Designing a minibinder against a YdhG-like domain-containing protein

The target is a YdhG-like domain-containing protein.

Target sequence: MSYPTDPRVDDYIDALPQWQREICRAVRDLVHEADPDVVETIKRTNRPYFVLDGNVCALLAAKTHVNVFLYDGAMVPDPEGIITAGHDNKTARTVAFRRDEPINAPALVAMFRQIIANNRAGGWRKLKRDAASG

Starting binder sequence: SEEERDEELYKIFKDWALKKGLKEEYVEEFVMGAFMYFEDEYEDAESENLPSLAREALEKGKISIKDILKEYLKEQ

Here is the predicted structure of the unmutated complex.
């Protein structure tokens, strides 16, 4: 399925080693699968961001892995335990993929959908306030 | 602009990391972690104050790099 793309995101991914390109392309496909209204851009100077009513996720290809940063991931259930880092952060979480590591696509899409739902509800701050008052 | 602010913050975090001796291969991961920490900690601050707050936080050791750089520190 095709989706609108940002050529700067294409350039970032196309410049990566093959194993990282494959991971980034798979994650890119999954975030667009989560919602057709997802928009691509570049933020934090040079990093791909995926946005819908706020940040959803971002990509960073590091030395030994590809990081998928989940915005407000602390507010998202992780029943299959795919989050690998960031548990000490207030809101941000990370899913890291190493070479040849399989992507749990259903779990990742579910997390993207929950982040998008939270963004549409006014973001994690509003959700936190509503939970406290409830 | 927000883009100009992000470029200034990027330079602040990167220069600090290099000054502390991080190899360039770990700098970008540090910078991303610093942005995410800084966004949470100073989310209520006015945009034009963010660069000075970032310098202050780094100088006072408020931005922890330990969890961000665990792999780098293990190699040292």
């Amino acid at each position: 399925m095709s989706y609108p793309t940002d050529p700067r995101v294409d350039d970032y991914i196309d410049a990566l080693p093959q194993w990282q390109r494959e991971i980034c392309r798979a994650v890119r496909d999954l975030v667009h699968e989560a919602d057709p209204d997802v928009v691509e851009t570049i933020k934090r100077t040079n990093r791909p961001y995926f946005v819908l009513d706020g940040n959803v996720c971002a990509l960073l290809a590091a030395k030994t892995h590809v990081n998928v940063f989940l915005y407000d991931g602390a507010m998202v259930p992780d029943p299959e335990g795919i989050i690998t880092a960031g548990h000490d952060n207030k809101t941000a979480r990370t899913v890291a993929f190493r070479r040849d590591e399989p992507i749990n696509a259903p779990a990742l899409v579910a997390m993207f959908r929950q982040i998008i739902a939270n963004n549409r509800a006014g973001g994690w701050r509003k959700l936190k306030r509503d939970a406290a008052s409830g | 602009s927000e883009e100009e602010r992000d470029e200034e913050l990027y330079k602040i975090f990167k220069d600090w990391a290099l000054k502390k001796g991080l190899k360039e291969e770990y700098v970008e991961e540090f910078v991303m972690g610093a942005f995410m920490y800084f966004e949470d900690e100073y989310e209520d601050a006015e945009s034009e104050n963010l660069p000075s707050l970032a310098r202050e936080a780094l100088e006072k050791g408020k931005i922890s790099i330990k969890d961000i750089l665990k792999e780098y520190l293990k190699e040292q």

All structures and binding outcomes described here are computed predictions rather than measurements.

What happens when E43Q turns a glutamate in a binder loop into glutamine? The variant ranks about level with the starting design, which remains the current lead. E43 lies against the target's R125 and forms a salt bridge with it, while the neutral Q43 makes a hydrogen bond instead. Elsewhere, the target's R47 loses a backbone hydrogen bond with binder E28 and its packing with binder M32. A charge at position 43 seems dispensable when a polar contact remains.

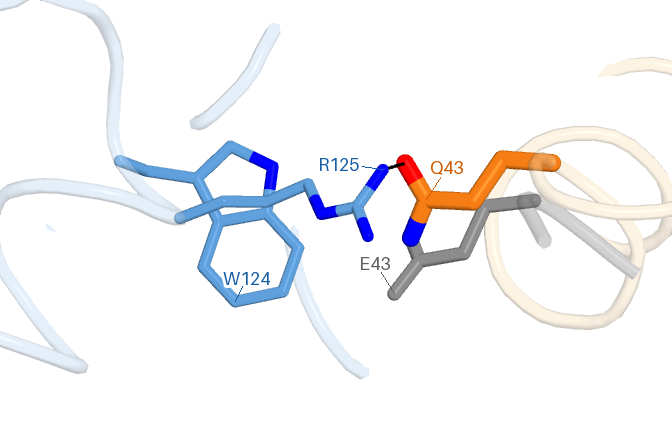
E43Q beside target W124 and R125, with the old side chain in gray, the new one in orange and target residues in blue. Here and below, any dashes link polar atoms that lie close in one sampled model; only those that persist from model to model count as bonds in the text.

How does E7D, which shortens an acidic side chain in the binder's first helix, affect the design? It is predicted to be harmless, but brings no gain and is not kept. E7 only grazes the target's T45, whereas D7 forms a hydrogen bond with it. An added hydrogen bond need not improve a design, perhaps because both partners give up bonds to water to make it.

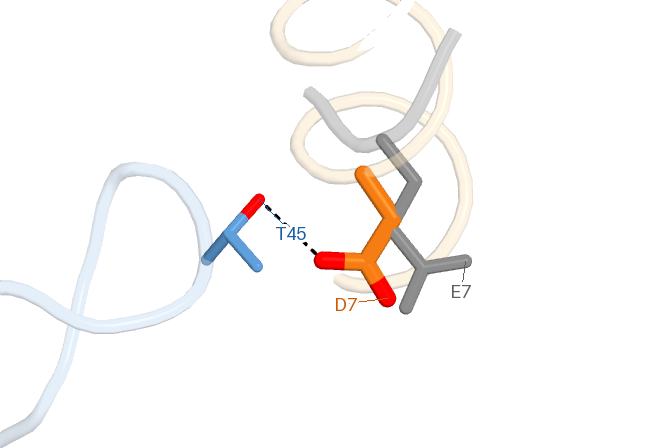
E7D shown with target T45.

What follows from E29P, in the binder's second helix? This variant ranks lower and is set aside. E29 rests against the target's L60 and hydrogen-bonds to its H65 and N67. With proline, the binder cannot be placed reliably on the target, so there are no new contacts to read. Proline cannot make those side-chain hydrogen bonds and also tends to disrupt helices, and either could contribute.

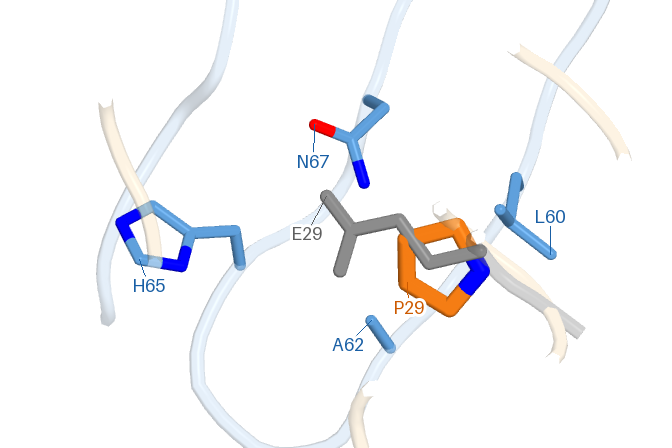
E29P shown with target L60, A62, H65 and N67.

Does a larger aromatic ring in the second helix, F35W, make a difference? The ranking hardly moves, and F35 stays. Both phenylalanine and tryptophan lie against the target's R44, although in the variant the binder's Y10 no longer packs against target T45. The larger ring appears to do much the same job as the smaller one.

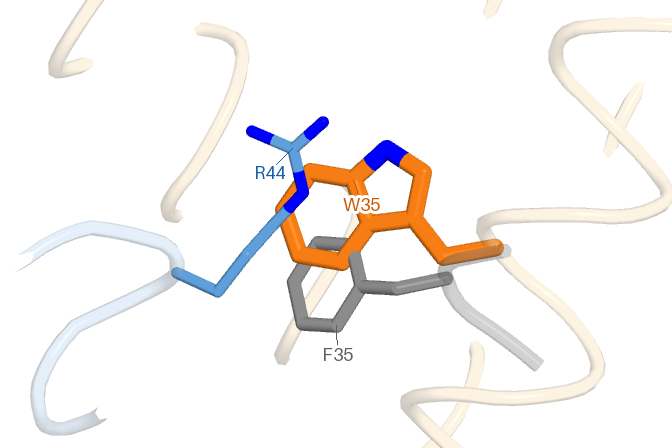
F35W next to target R44.

Where does E25D, also in the second helix, place the design? It comes out about even with the current lead and is not adopted. Like the glutamate it replaces, D25 sits against the target's K63 and forms a salt bridge with it. Lysine is long and flexible, which may let it meet an acid of either length.

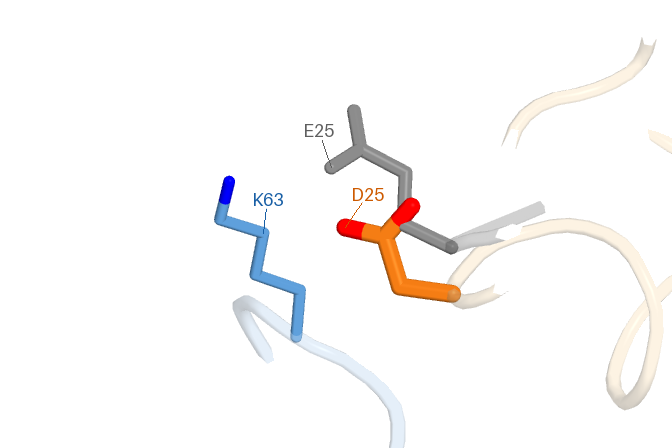
E25D next to target K63.

What is the effect of lengthening an acid in the first helix with D6E? The change is predicted to be neutral, so D6 stays. Aspartate packs against the target's R44 and pairs with its positive charge. Glutamate keeps the salt bridge and shows a hydrogen bond to the R44 backbone in place of the packing. The charge pairing that they share may matter more than the exact fit.

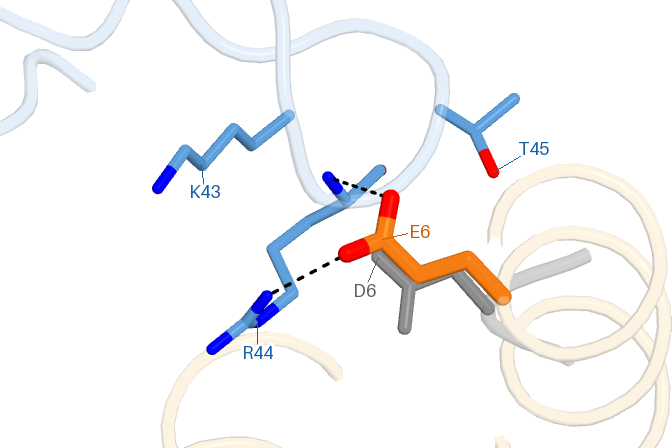
D6E shown with target K43, R44 and T45.

How does the binder fare with E7S, which puts a small, uncharged side chain in the first helix? It ranks about the same, leaving the starting design as the current lead. Serine, like glutamate, makes only glancing contact with the target's T45. The negative charge at binder position 7 therefore seems to contribute little.

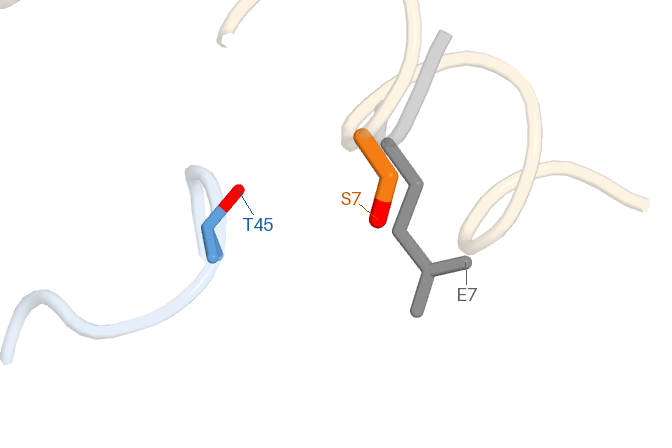
E7S beside target T45.

What does exchanging one hydrophobic residue for another, M36L in the second helix, do? The variant ranks far higher and becomes the current lead. M36 packs against the target's F69, Y71 and A92, and L36 meets the same residues. In addition, the binder's E39 now packs against target Y71.

The partners alone say little about why the gain is so large. Leucine is branched and less flexible than methionine, so it may fit this largely nonpolar patch more snugly and lose less freedom on binding. It may also help the neighboring turn of the helix settle against the target.

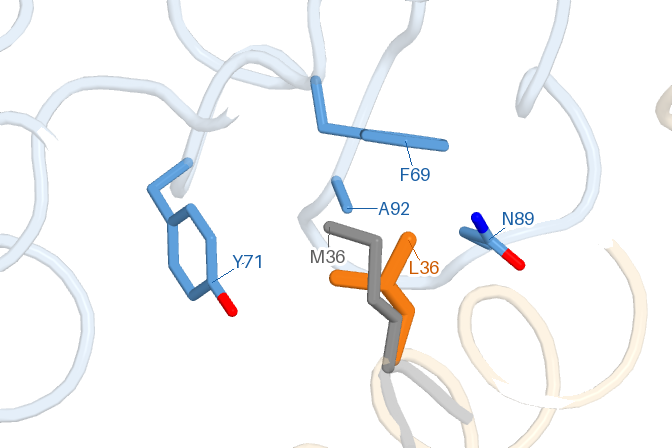
M36L shown with target F69, Y71, N89 and A92.

What if L36K puts a positive charge at that same position? The change is predicted to be very harmful, and leucine is retained. K36 still lies against the target's F69, Y71 and A92, and it adds a salt bridge to target D72. However, the binder's D40 now sits close to the like charge of D72, binder E39 loses its packing against Y71, and binder D6 loses a hydrogen bond to the backbone of target R44.

New contacts from binder E28 to target L60 and from binder D40 to target R125 do not make up the difference. A likely reason is that drawing a charged group out of water onto a nonpolar patch costs more than the salt bridge returns.

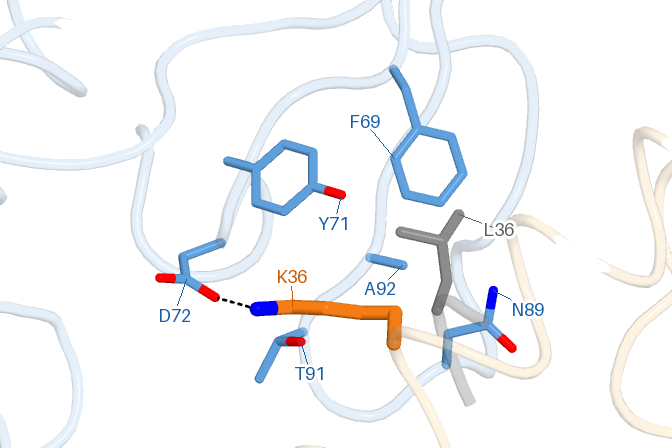
L36K shown with target F69, Y71, D72, N89, T91 and A92.

How does E29A, which trims a second-helix side chain to a methyl group, compare with the current lead? It ranks far lower and is dropped. In the current lead, E29 hydrogen-bonds to the target's H65 and N67, while the alanine variant yields no dependable model of the complex. Since alanine suits helices well, the result suggests that the earlier trouble with proline involved the missing glutamate and was not simply a matter of backbone strain.

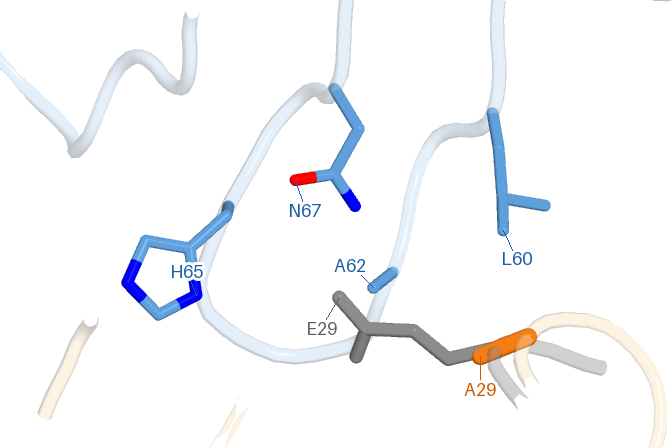
E29A shown with target L60, A62, H65 and N67.

What comes of Y10V in the first helix? The design ranks lower, so tyrosine stays. Y10 lies against the target's T45 and hydrogen-bonds to its N46, whereas the short valine only skims target R44 and T45. Binder D6 also loses its packing and backbone hydrogen bond with R44, and binder E39 its packing with target Y71, though binder E71 gains contact with target A85. Tyrosine's reach probably helps seat the first helix against this target loop.

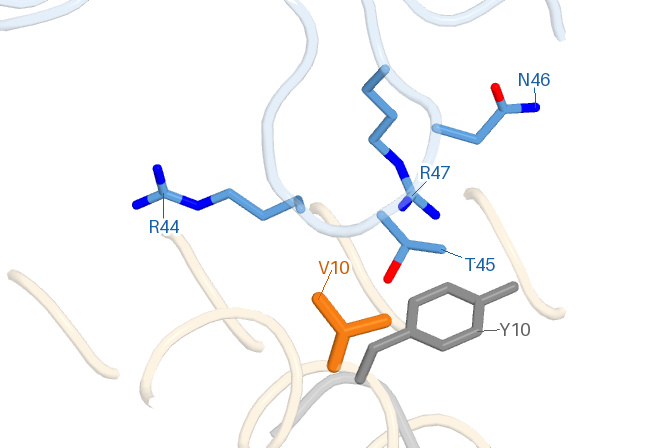
Y10V shown with target R44, T45, N46 and R47.

How does E25D behave now that the binder carries L36? Once more it is predicted to be harmless without helping, and the current lead stands. Either acid packs against the target's K63 and makes the salt bridge, so the tolerance for a shorter side chain holds in both backgrounds.

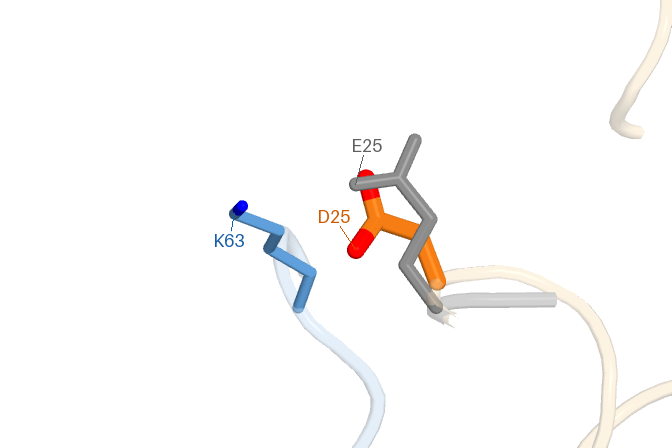
E25D beside target K63.

What happens when E29N supplies a shorter, neutral polar side chain in the second helix? The variant ranks far lower and is not carried forward. N29 rests against the target's L60 but lacks glutamate's hydrogen bonds to target H65 and N67. Binder E71 gains contact with target A85, which does not compensate. Taken with proline and alanine, this suggests that the site needs glutamate's reach, its charge or both.

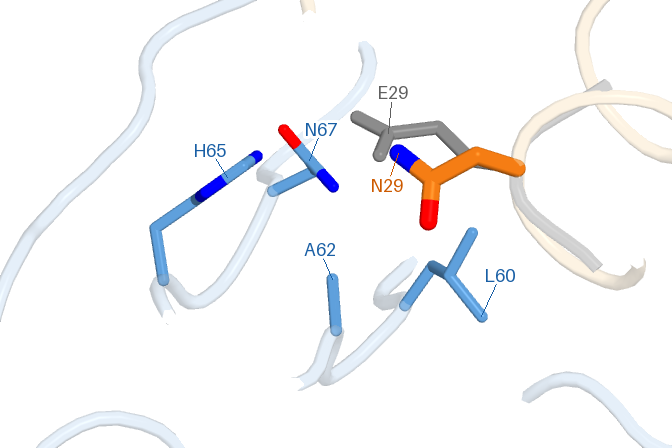
E29N shown with target L60, A62, H65 and N67.

Does Q76S, at the binder's C-terminus, alter the outcome? The ranking is essentially unchanged, and Q76 stays. Neither glutamine nor serine keeps up any contact with the target from this loop position, which is consistent with the lack of effect.

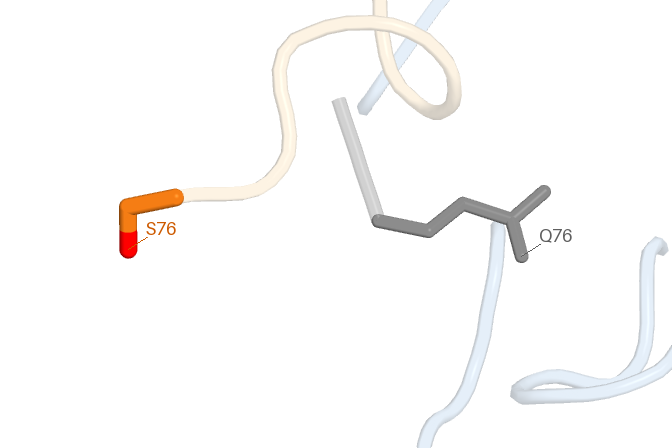
Q76S, with the old binder laid onto the new pose and no target residue near enough to draw.

What does E7D do when made in the binder that carries L36? It again ranks about level, and the change is left out. Aspartate replaces glutamate's faint contact with target T45 with a hydrogen bond, just as it does in the starting design, and again that bond brings no predicted benefit.

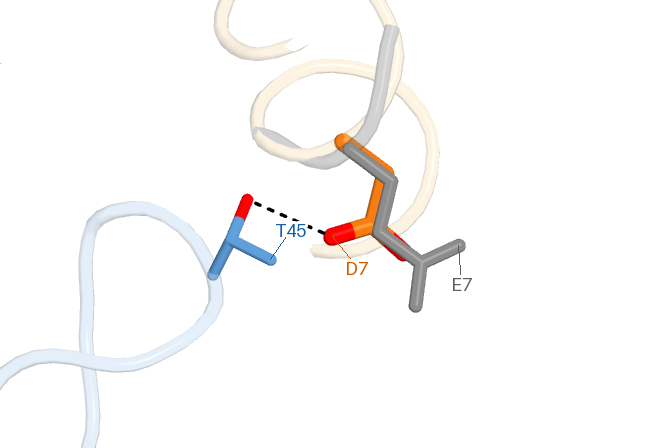
E7D next to target T45.

How does a hydrophobic residue at that position, E7L, compare? The change is predicted to be helpful, and this variant, carrying both L7 and L36, becomes the current lead. Leucine only brushes the target's T45, as glutamate does, and a salt bridge between binder E41 and target K90 is lost, so the contacts do not explain the gain. Removing the charge is unlikely to be enough, since serine does that without effect. Leucine favors helices more than serine or aspartate and might steady the binder's own fold, but that is conjecture.

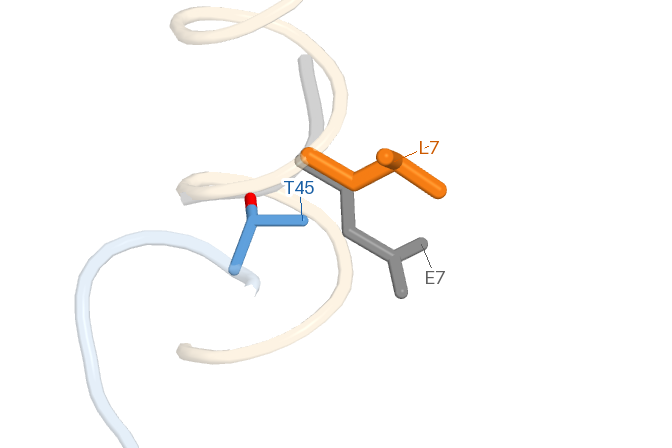
E7L beside target T45.

What is the result of D6N, which swaps a first-helix acid for an amide of similar size? It ranks far lower, and the current lead keeps its aspartate. D6 packs against the target's R44, forms a salt bridge with it and makes backbone hydrogen bonds with R44 and T45. N6 is left with just a hydrogen bond to R44, and binder Y10 loses its hydrogen bond to target N46. Because glutamate is tolerated here in the starting design, the negative charge is the likely requirement.

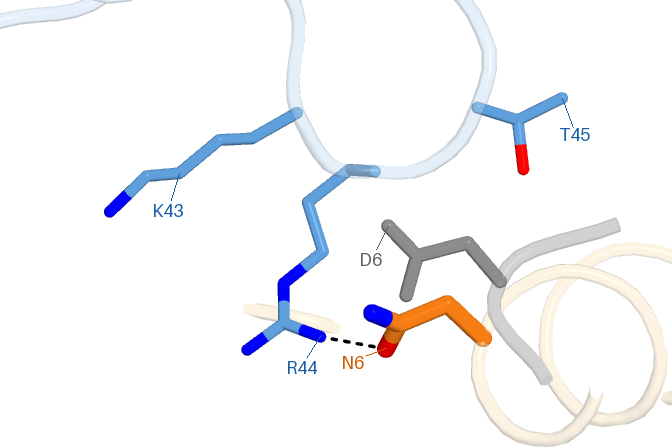
D6N shown with target K43, R44 and T45.

The best design overall carries M36L and E7L. It ranks far higher than the starting binder, and its interface is modelled with confidence.

Final binder sequence: SEEERDLELYKIFKDWALKKGLKEEYVEEFVMGAFLYFEDEYEDAESENLPSLAREALEKGKISIKDILKEYLKEQ

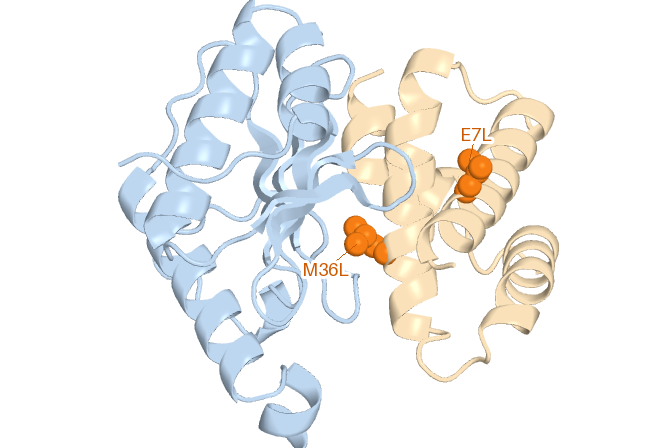
The whole final complex, with the target in pale blue, the binder in pale orange and the side chains changed by E7L and M36L as orange spheres.

Against this target, the predictions favor a hydrophobic center flanked by well-placed acids. Binder position 36 does best with leucine, among the residues tried, against target F69, Y71 and A92. Position 29 calls for glutamate to reach target H65 and N67. Position 6 needs an acid, of either length, facing target R44, and position 10 favors tyrosine over valine beside target T45 and N46. Leucine is also preferred at position 7, although it has little contact with the target.

Other binder residues fill out the modelled interface: M32 against target R47, Y49 and F69, E39 against target R44 and Y71, and D40 against target K90, T91 and R125. They are never varied, so their importance is untested. There is some latitude at binder position 25 for either acid, at 35 for phenylalanine or tryptophan, at 43 for glutamine and at 76 for serine.

The predictions argue against putting lysine on the nonpolar patch, neutralizing binder D6, shrinking binder Y10 to valine or replacing binder E29 with a side chain that cannot reach its partners. They also give no reason to pursue an extra hydrogen bond or salt bridge unless the side chain making it suits its surroundings.